Designing a minibinder against a WYL domain-containing protein

The target is a WYL domain-containing protein from Pseudomonadota, or possibly one domain of it: MPTKILLEAIARKNCIEAVYNRSAVKLAPHILYTRHGEIYLDAVTMAREGKPPREVKIGSFKVTGLSEVALAPDGFRTQPVFEPEAERYAGVTLFAIEP

The starting binder has 90 residues: MDREERKRAVEVLIDALDIIIRFKAFKRLGKEGSERRIEQAVKKIREKFERHKISEDAKEIIQRIIDELRNGKNLNDVIKEIFKFIEEFE

The predicted pose of the binder on its target:
Amino acid sequence: MPTKILLEAIARKNCIEAVYNRSAVKLAPHILYTRHGEIYLDAVTMAREGKPPREVKIGSFKVTGLSEVALAPDGFRTQPVFEPEAERYAGVTLFAIEP
Amino acid sequence: MDREERKRAVEVLIDALDIIIRFKAFKRLGKEGSERRIEQAVKKIREKFERHKISEDAKEIIQRIIDELRNGKNLNDVIKEIFKFIEEFE
């Protein structure tokens, strides 16, 4: 489980690189939380298969589905699309990015 | 504190976060045994900071975190405090 790398990335505001659903992704991780007994990461996708997304949005990634997780040198700032008060995080947040 | 000391302090603090997050996740699943798990977490944190050459300021911060865990401080508050110290050292 790549929790140490994800925690480091959230704490230091670094992107990560990983494989999810057989696609290479670069993510800006914002929050770890639990859902139905699983740990999830909500992150902004910065690139998929080397290409930037059409729009900036928060995605949910099951942590056990992330492979080849590595800390990227790219920094990021907390994204406005991240809603820390969203109901899905209420009472189940493990670690969240600072504004 | 020099650059390498800051880096080592951050590594120890991130290790502490990982230990606390795993403890928090385990506790949320309804498992008791928290006192033994707290002492295991404290032991792991102490081993990390004692093996690194970190500044006395960083050692004091880590000792405070250990004391807070033993005193039953709210884990969300401990986690936020660690996060702030990591930002301070970077």
């Amino acid at each position: 489980m790549p929790t140490k790398i994800l925690l480091e990335a959230i704490a230091r505001k670094n992107c990560i690189e990983a494989v999810y659903n057989r696609s290479a992704v670069k993510l800006a991780p914002h929050i770890l939380y639990t859902r139905h007994g699983e740990i999830y990461l909500d992150a902004v996708t910065m690139a998929r298969e080397g290409k930037p997304p059409r729009e900036v949005k928060i995605g949910s990634f099951k942590v056990t589905g992330l492979s080849e997780v590595a800390l990227a040198p790219d920094g990021f700032r907390t994204q406005p699309v991240f809603e820390p008060e969203a109901e899905r995080y209420a009472g189940v947040t493990l670690f969240a990015i600072e504004p | 504190m020099d650059r390498e000391e800051r880096k080592r302090a951050v590594e120890v603090l991130i290790d502490a976060l990982d230990i606390i997050i795993r403890f928090k996740a385990f506790k949320r699943l309804g498992k008791e045994g928290s006192e033994r798990r707290i002492e295991q977490a404290v032991k792991k944190i102490r081993e990390k900071f004692e093996r690194h050459k970190i500044s006395e300021d960083a050692k004091e911060i880590i000792q405070r975190i250990i004391d807070e865990l033993r005193n039953g401080k709210n884990l969300n508050d401990v986690i936020k405090e660690i996060f702030k110290f990591i930002e301070e050292f970077e």

Every structure and binding outcome here is a computer prediction, and none has been measured in an experiment.

The starting binder meets the target with two helices. Helix 1 lies against target K4 and L7, both in a helix, and reaches a loop and strand at target V92, T93 and L94. Helix 4 covers target A11 and F95, and the binder's last residue, E90, forms a salt bridge with target R12. Each candidate makes one replacement in the running best, which is initially the starting binder.

With K24→N, is the binder predicted to become less sticky toward the target?

Result: Yes, less sticky. Binder K24, in helix 1, rests against target L94 and hydrogen bonds to the backbone of target T93. The candidate has no reliable bound structure, but asparagine is probably too short to do both jobs. K24 stays.

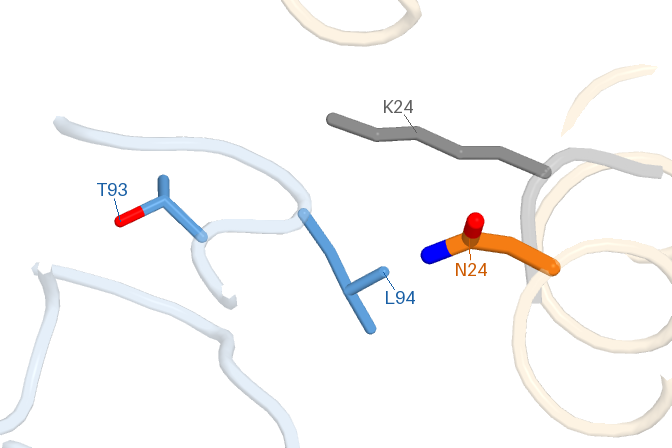
K24→N beside target T93 and L94, with the old side chain gray, the new one orange and the target's residues blue. These views use one predicted model apiece and draw its polar contacts as dashes; the discussion ignores those that don't recur across predictions.

Is D15→R a predicted upgrade?

Result: No, a downgrade. Binder D15, in helix 1, forms a salt bridge with target K4. Arginine would turn that attraction into a meeting of positive charges, a likely explanation although the candidate's position on the target is uncertain. D15 stays.

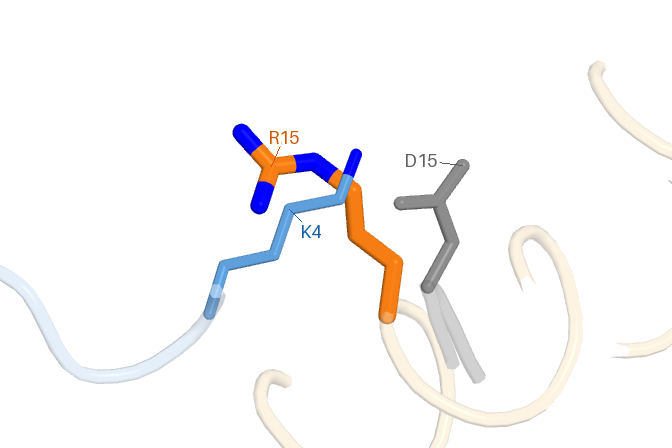
D15→R near target K4, with the candidate laid onto the earlier design's pose.

If D18→E were the only difference from the running best, would predicted binding remain the same?

Result: No, it would decrease. Binder D18, in helix 1, lies against target K4. Glutamate keeps the charge but holds it one carbon farther out, which may suit this spot less well. No dependable complex emerges to check that idea, and the candidate is dropped.

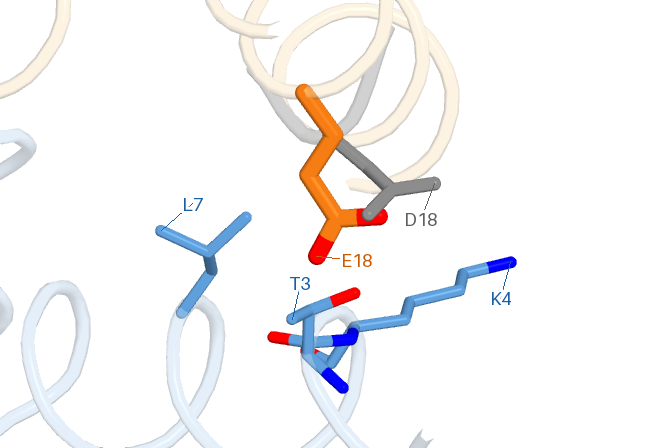
D18→E near target T3, K4 and L7, with the candidate laid onto the earlier design's pose.

Does I20→V raise predicted binding?

Result: It does. Neither isoleucine nor the smaller valine keeps a lasting contact with the target from this helix 1 position, so the contacts do not explain the gain. V20 is carried forward.

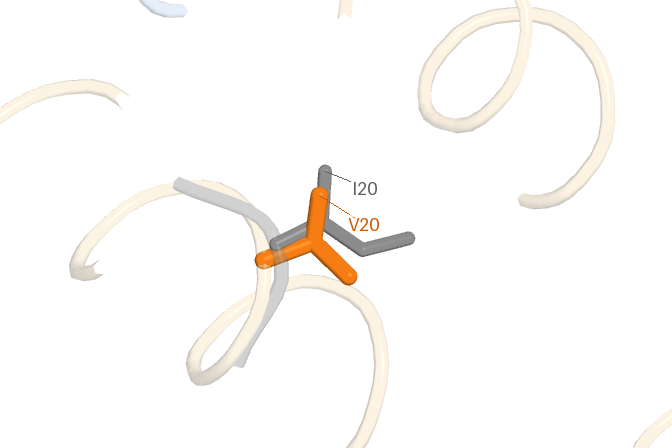
I20→V, with no target residue close enough to draw.

Is E87→K predicted to bind better than, worse than or the same as the running best?

Result: Better. Binder E87, in helix 4, has no consistent partner, while lysine just grazes target E98. Reversing the charge near that acidic residue may help. Elsewhere, binder D18 and R22 gain hydrogen bonds to target T3, so the benefit could be partly indirect. K87 is carried forward.

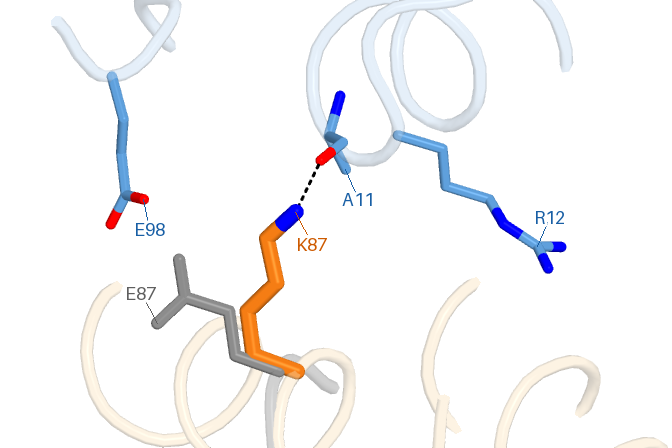
E87→K with target A11, R12 and E98.

With D2→T, does the modelled binder become less sticky?

Result: No, about equally sticky. This position is in a loop at the start of the binder, where neither side chain engages the target in a sustained way. The running best keeps D2.

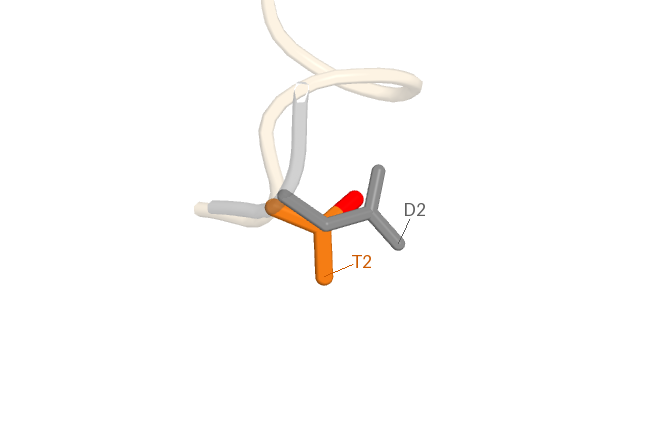
D2→T, with no target residue near enough to show.

Is I21→M an upgrade in predicted binding?

Result: No, a large downgrade. Binder I21, in helix 1, sits against the hydrophobic target residues L7 and L94. Methionine is also hydrophobic, but its flexible chain may fill this space less firmly than a stiffer side chain. The candidate cannot be placed on the target with confidence and is dropped.

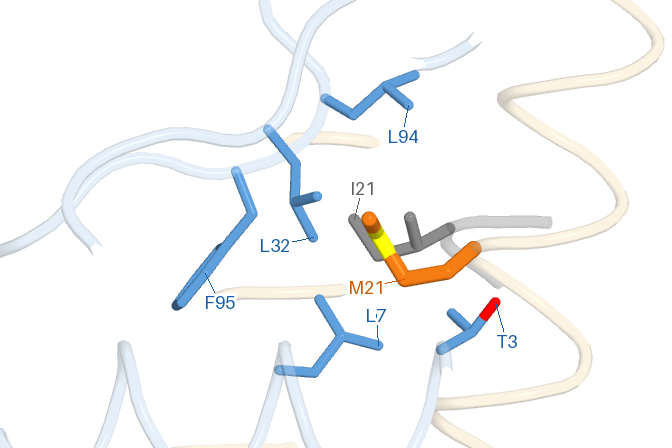
I21→M among target T3, L7, L32, L94 and F95.

If F83→I were the only change, would computed binding remain the same?

Result: No, it would increase. Binder F83, in helix 4, touches target A11, F95 and E98, whereas isoleucine keeps only the contact with F95. Losing contacts does not itself explain a gain, though a smaller hydrophobic side chain may let the helix settle more comfortably. I83 joins the running best.

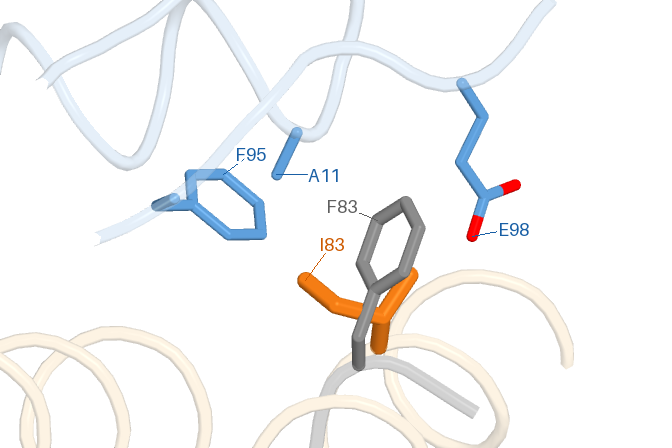
F83→I with target A11, F95 and E98.

Does L17→P raise predicted binding?

Result: It doesn't; it lowers it sharply. Binder L17 nestles against target L7 and F95 from within helix 1. Proline lacks both leucine's reach and the backbone hydrogen that a helix uses for bonding, so it probably disturbs the helix as well as the contact. No trustworthy complex is predicted, and L17 stays.

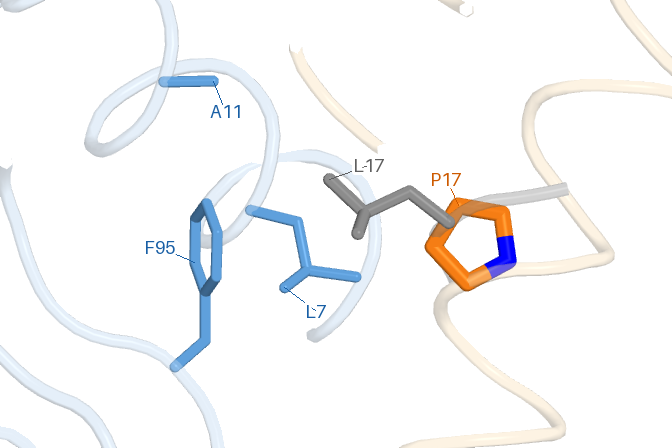
L17→P with target L7, A11 and F95.

Is D18→W better, worse or the same for predicted binding?

Result: Better. In the running best, binder D18 lies against target K4 and L7. Tryptophan keeps both contacts and adds a hydrogen bond to the backbone of target P2. Its broad ring plausibly covers the leucine and the lysine's carbon chain better than an acidic group can.

Elsewhere, binder A25 picks up target M1 and binder I83 picks up target A11. Binder I21 loses target L94, and binder K87 loses a salt bridge it has by now formed with target E98. W18 is carried forward.

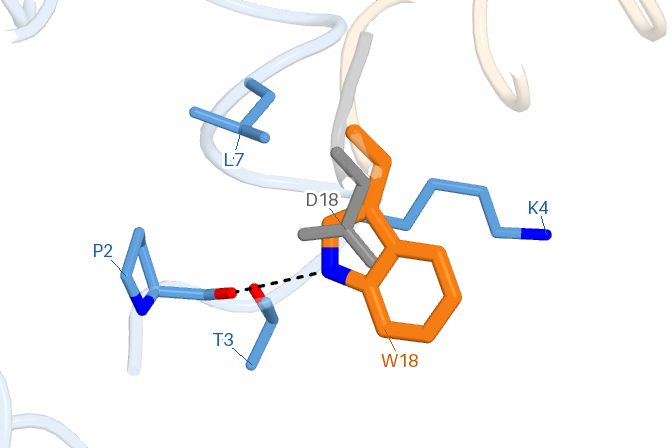
D18→W with target P2, T3, K4 and L7.

With E4→A, is the binder expected to become less sticky?

Result: No, about equally sticky. Binder E4 sits early in helix 1, and neither it nor alanine has a regular target partner, so its charge seems to matter little. E4 stays.

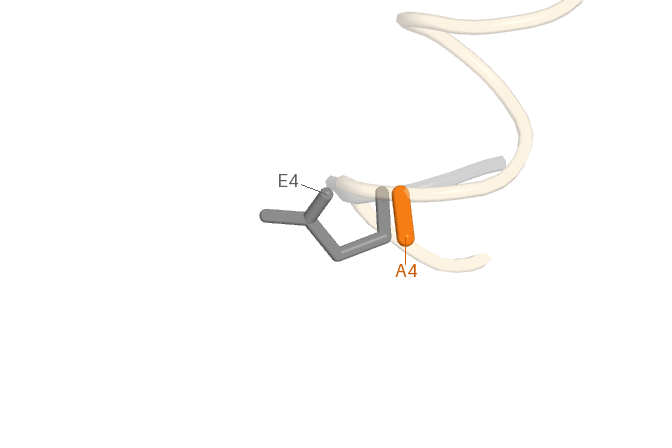
E4→A, with no target residue close enough to draw.

Is R28→F a predicted upgrade?

Result: No, more of a sidegrade. Binder R28, in helix 1, leans on target T34 and V92 and hydrogen bonds to target T34 and the backbone of target V92 and T93. Phenylalanine gives up those bonds but keeps the packing and extends it to target L94. The added hydrophobic contact may offset the polar loss. R28 stays.

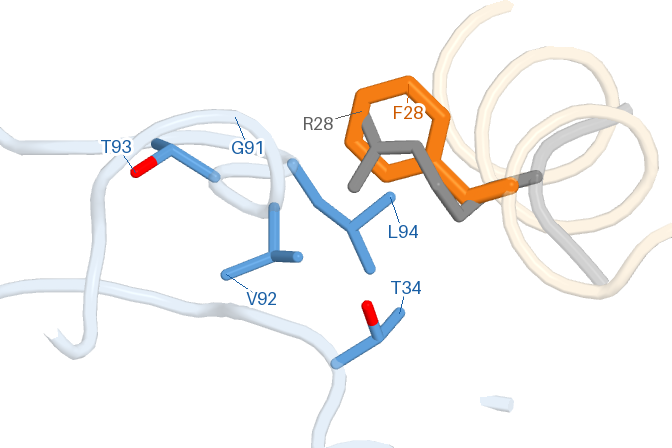
R28→F with target T34, G91, V92, T93 and L94.

If A25→N were the only difference, would predicted binding remain the same?

Result: No, it would decrease. Binder A25, in helix 1, fits against target M1 and L94, and asparagine retains only L94. Binder W18 trades target P2 and K4 for T3, and binder K24 loses its hydrogen bond to target T93. Binder I21 and R28 gain contacts with target L94 and G91, respectively. This reshuffling suggests that a larger, polar side chain nudges the helix out of position. A25 stays.

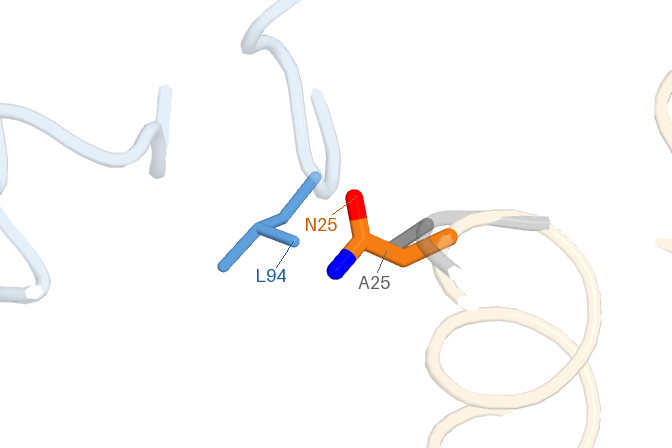
A25→N beside target L94, with the old binder laid onto the new pose.

Does R22→W raise modelled binding?

Result: It doesn't; the prediction is roughly flat. Both side chains touch target M1 from helix 1, so the large ring finds no new partner, while binder I14 loses contact with target K4. R22 stays.

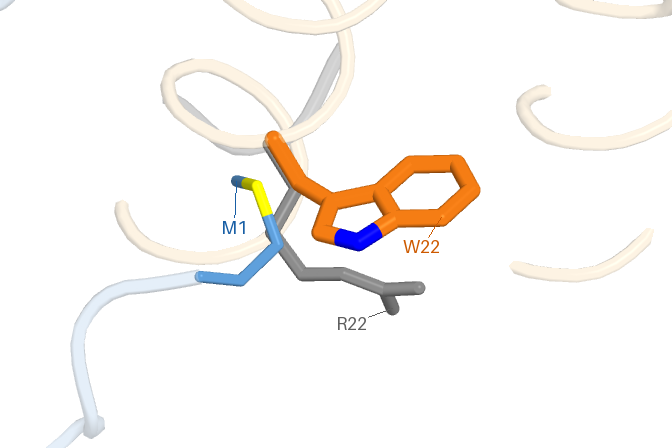
R22→W beside target M1.

Is K24→A predicted to bind better than, worse than or the same as the running best?

Result: Far worse. Binder K24 now hydrogen bonds to the backbone of both target T93 and L94 while lying along L94. Alanine's side chain cannot make those bonds and only brushes that leucine. Binder I83 also loses target A11. Together with the asparagine candidate, this suggests that the position depends on a long side chain with a hydrogen-bond donor at its tip. K24 stays.

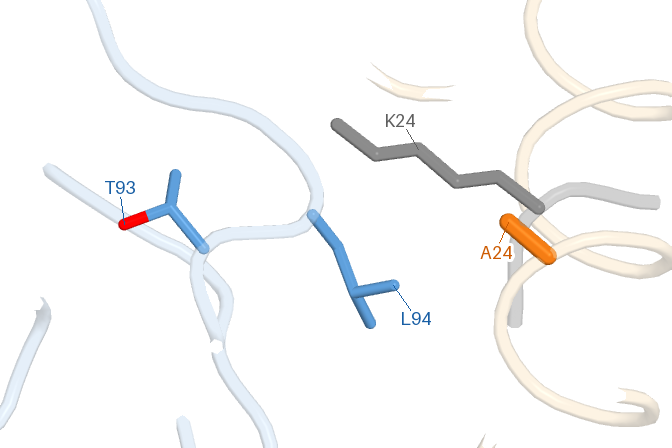
K24→A with target T93 and L94.

With I21→F, is the binder predicted to become less sticky?

Result: No, it becomes stickier. Binder I21 at this stage touches target L7 and F95. Phenylalanine keeps both and also reaches target P2, L32 and L94. Nearby, binder L17 gains contact with target L7, and binder R28 with target L94. A rigid, flat ring appears to fill this hydrophobic patch in a way that flexible methionine does not. F21 is carried forward.

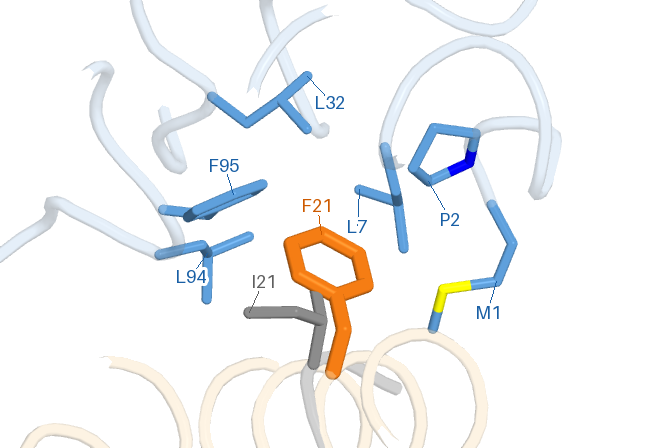
I21→F among target M1, P2, L7, L32, L94 and F95.

Is I79→F an upgrade in computed binding?

Result: No, more of a sidegrade. Either side chain meets target F95 from helix 4, and with phenylalanine in place binder I83 loses target A11. The extra bulk seems to offer nothing here, and I79 stays.

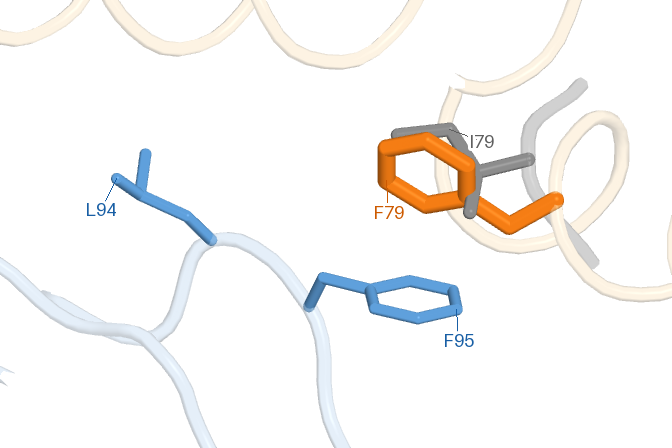
I79→F with target L94 and F95.

If A25→T were the only change, would predicted binding remain the same?

Result: No, it would decrease greatly. Threonine keeps alanine's contact with target L94 but loses target M1. Binder F21 shifts from target P2 to T3, binder I14 loses target K4, and binder L17 loses target L7. As with asparagine, the likely trouble is a bigger, polar group in a tight space, and threonine's branch next to the backbone also suits helices poorly. A25 stays.

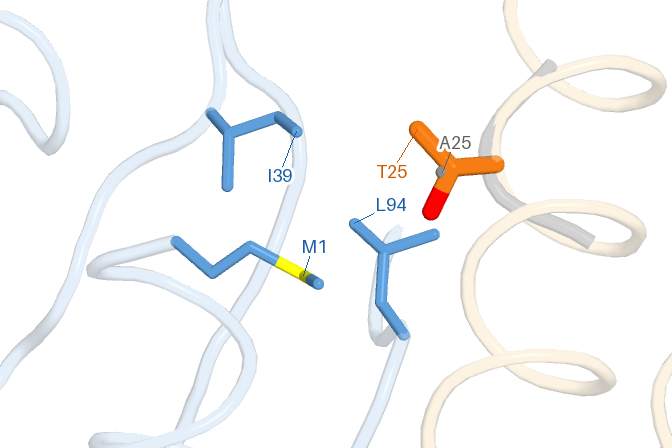
A25→T with target M1, I39 and L94.

Does I14→T raise predicted binding?

Result: It doesn't; it lowers it a great deal. Binder I14, in helix 1, presses against target K4 and E8, presumably along the carbon portions of those charged side chains. The smaller, polar threonine may cover them poorly, though the candidate's bound arrangement is too uncertain to tell. I14 stays.

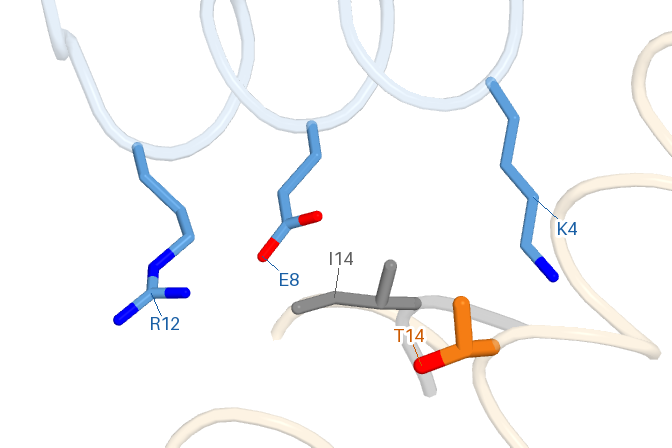
I14→T with target K4, E8 and R12.

The overall best design carries D18→W, I20→V, I21→F, F83→I and E87→K. It is predicted to bind far better than the starting binder, and its interface is modelled with confidence.

Its sequence is: MDREERKRAVEVLIDALWIVFRFKAFKRLGKEGSERRIEQAVKKIREKFERHKISEDAKEIIQRIIDELRNGKNLNDVIKEIIKFIKEFE

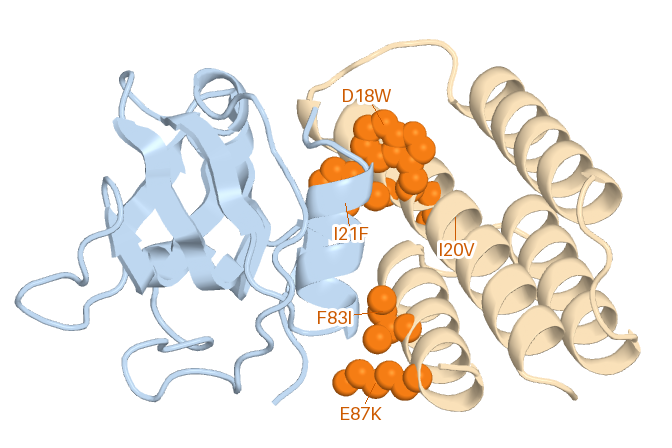
The whole final complex, with the target pale blue, the binder pale orange and the side chains that differ from the start shown as orange spheres.

For this target, the predictions favor a hydrophobic face on binder helix 1. It has isoleucine at 14 against target K4 and E8, leucine at 17 against target L7 and F95, tryptophan at 18 over target K4 and L7, and phenylalanine at 21 among target P2, L7, L32, L94 and F95. A small alanine at 25 fits beside target M1 and L94. Around that face, they favor an acidic residue at 15 to pair with target K4, and a long lysine at 24 to reach the backbone of target T93 and L94. Binder position 28 accepts either arginine or phenylalanine.

On helix 4, isoleucine suffices at 79 and is preferred to phenylalanine at 83, both against target F95. Lysine is favored over glutamate at 87, near target E98, and binder E90 retains its salt bridge with target R12, though no candidate tests it. Valine at binder position 20 helps for reasons the contacts do not reveal.

The predictions argue against proline at binder position 17, threonine at 14, arginine at 15, glutamate at 18, flexible methionine at 21, short side chains at 24 and larger polar ones at 25. Aromatic replacements are favored where the ring reaches more of the target while keeping the position's existing contacts, as at 18 and 21, and bring no predicted gain at 22, 28 or 79.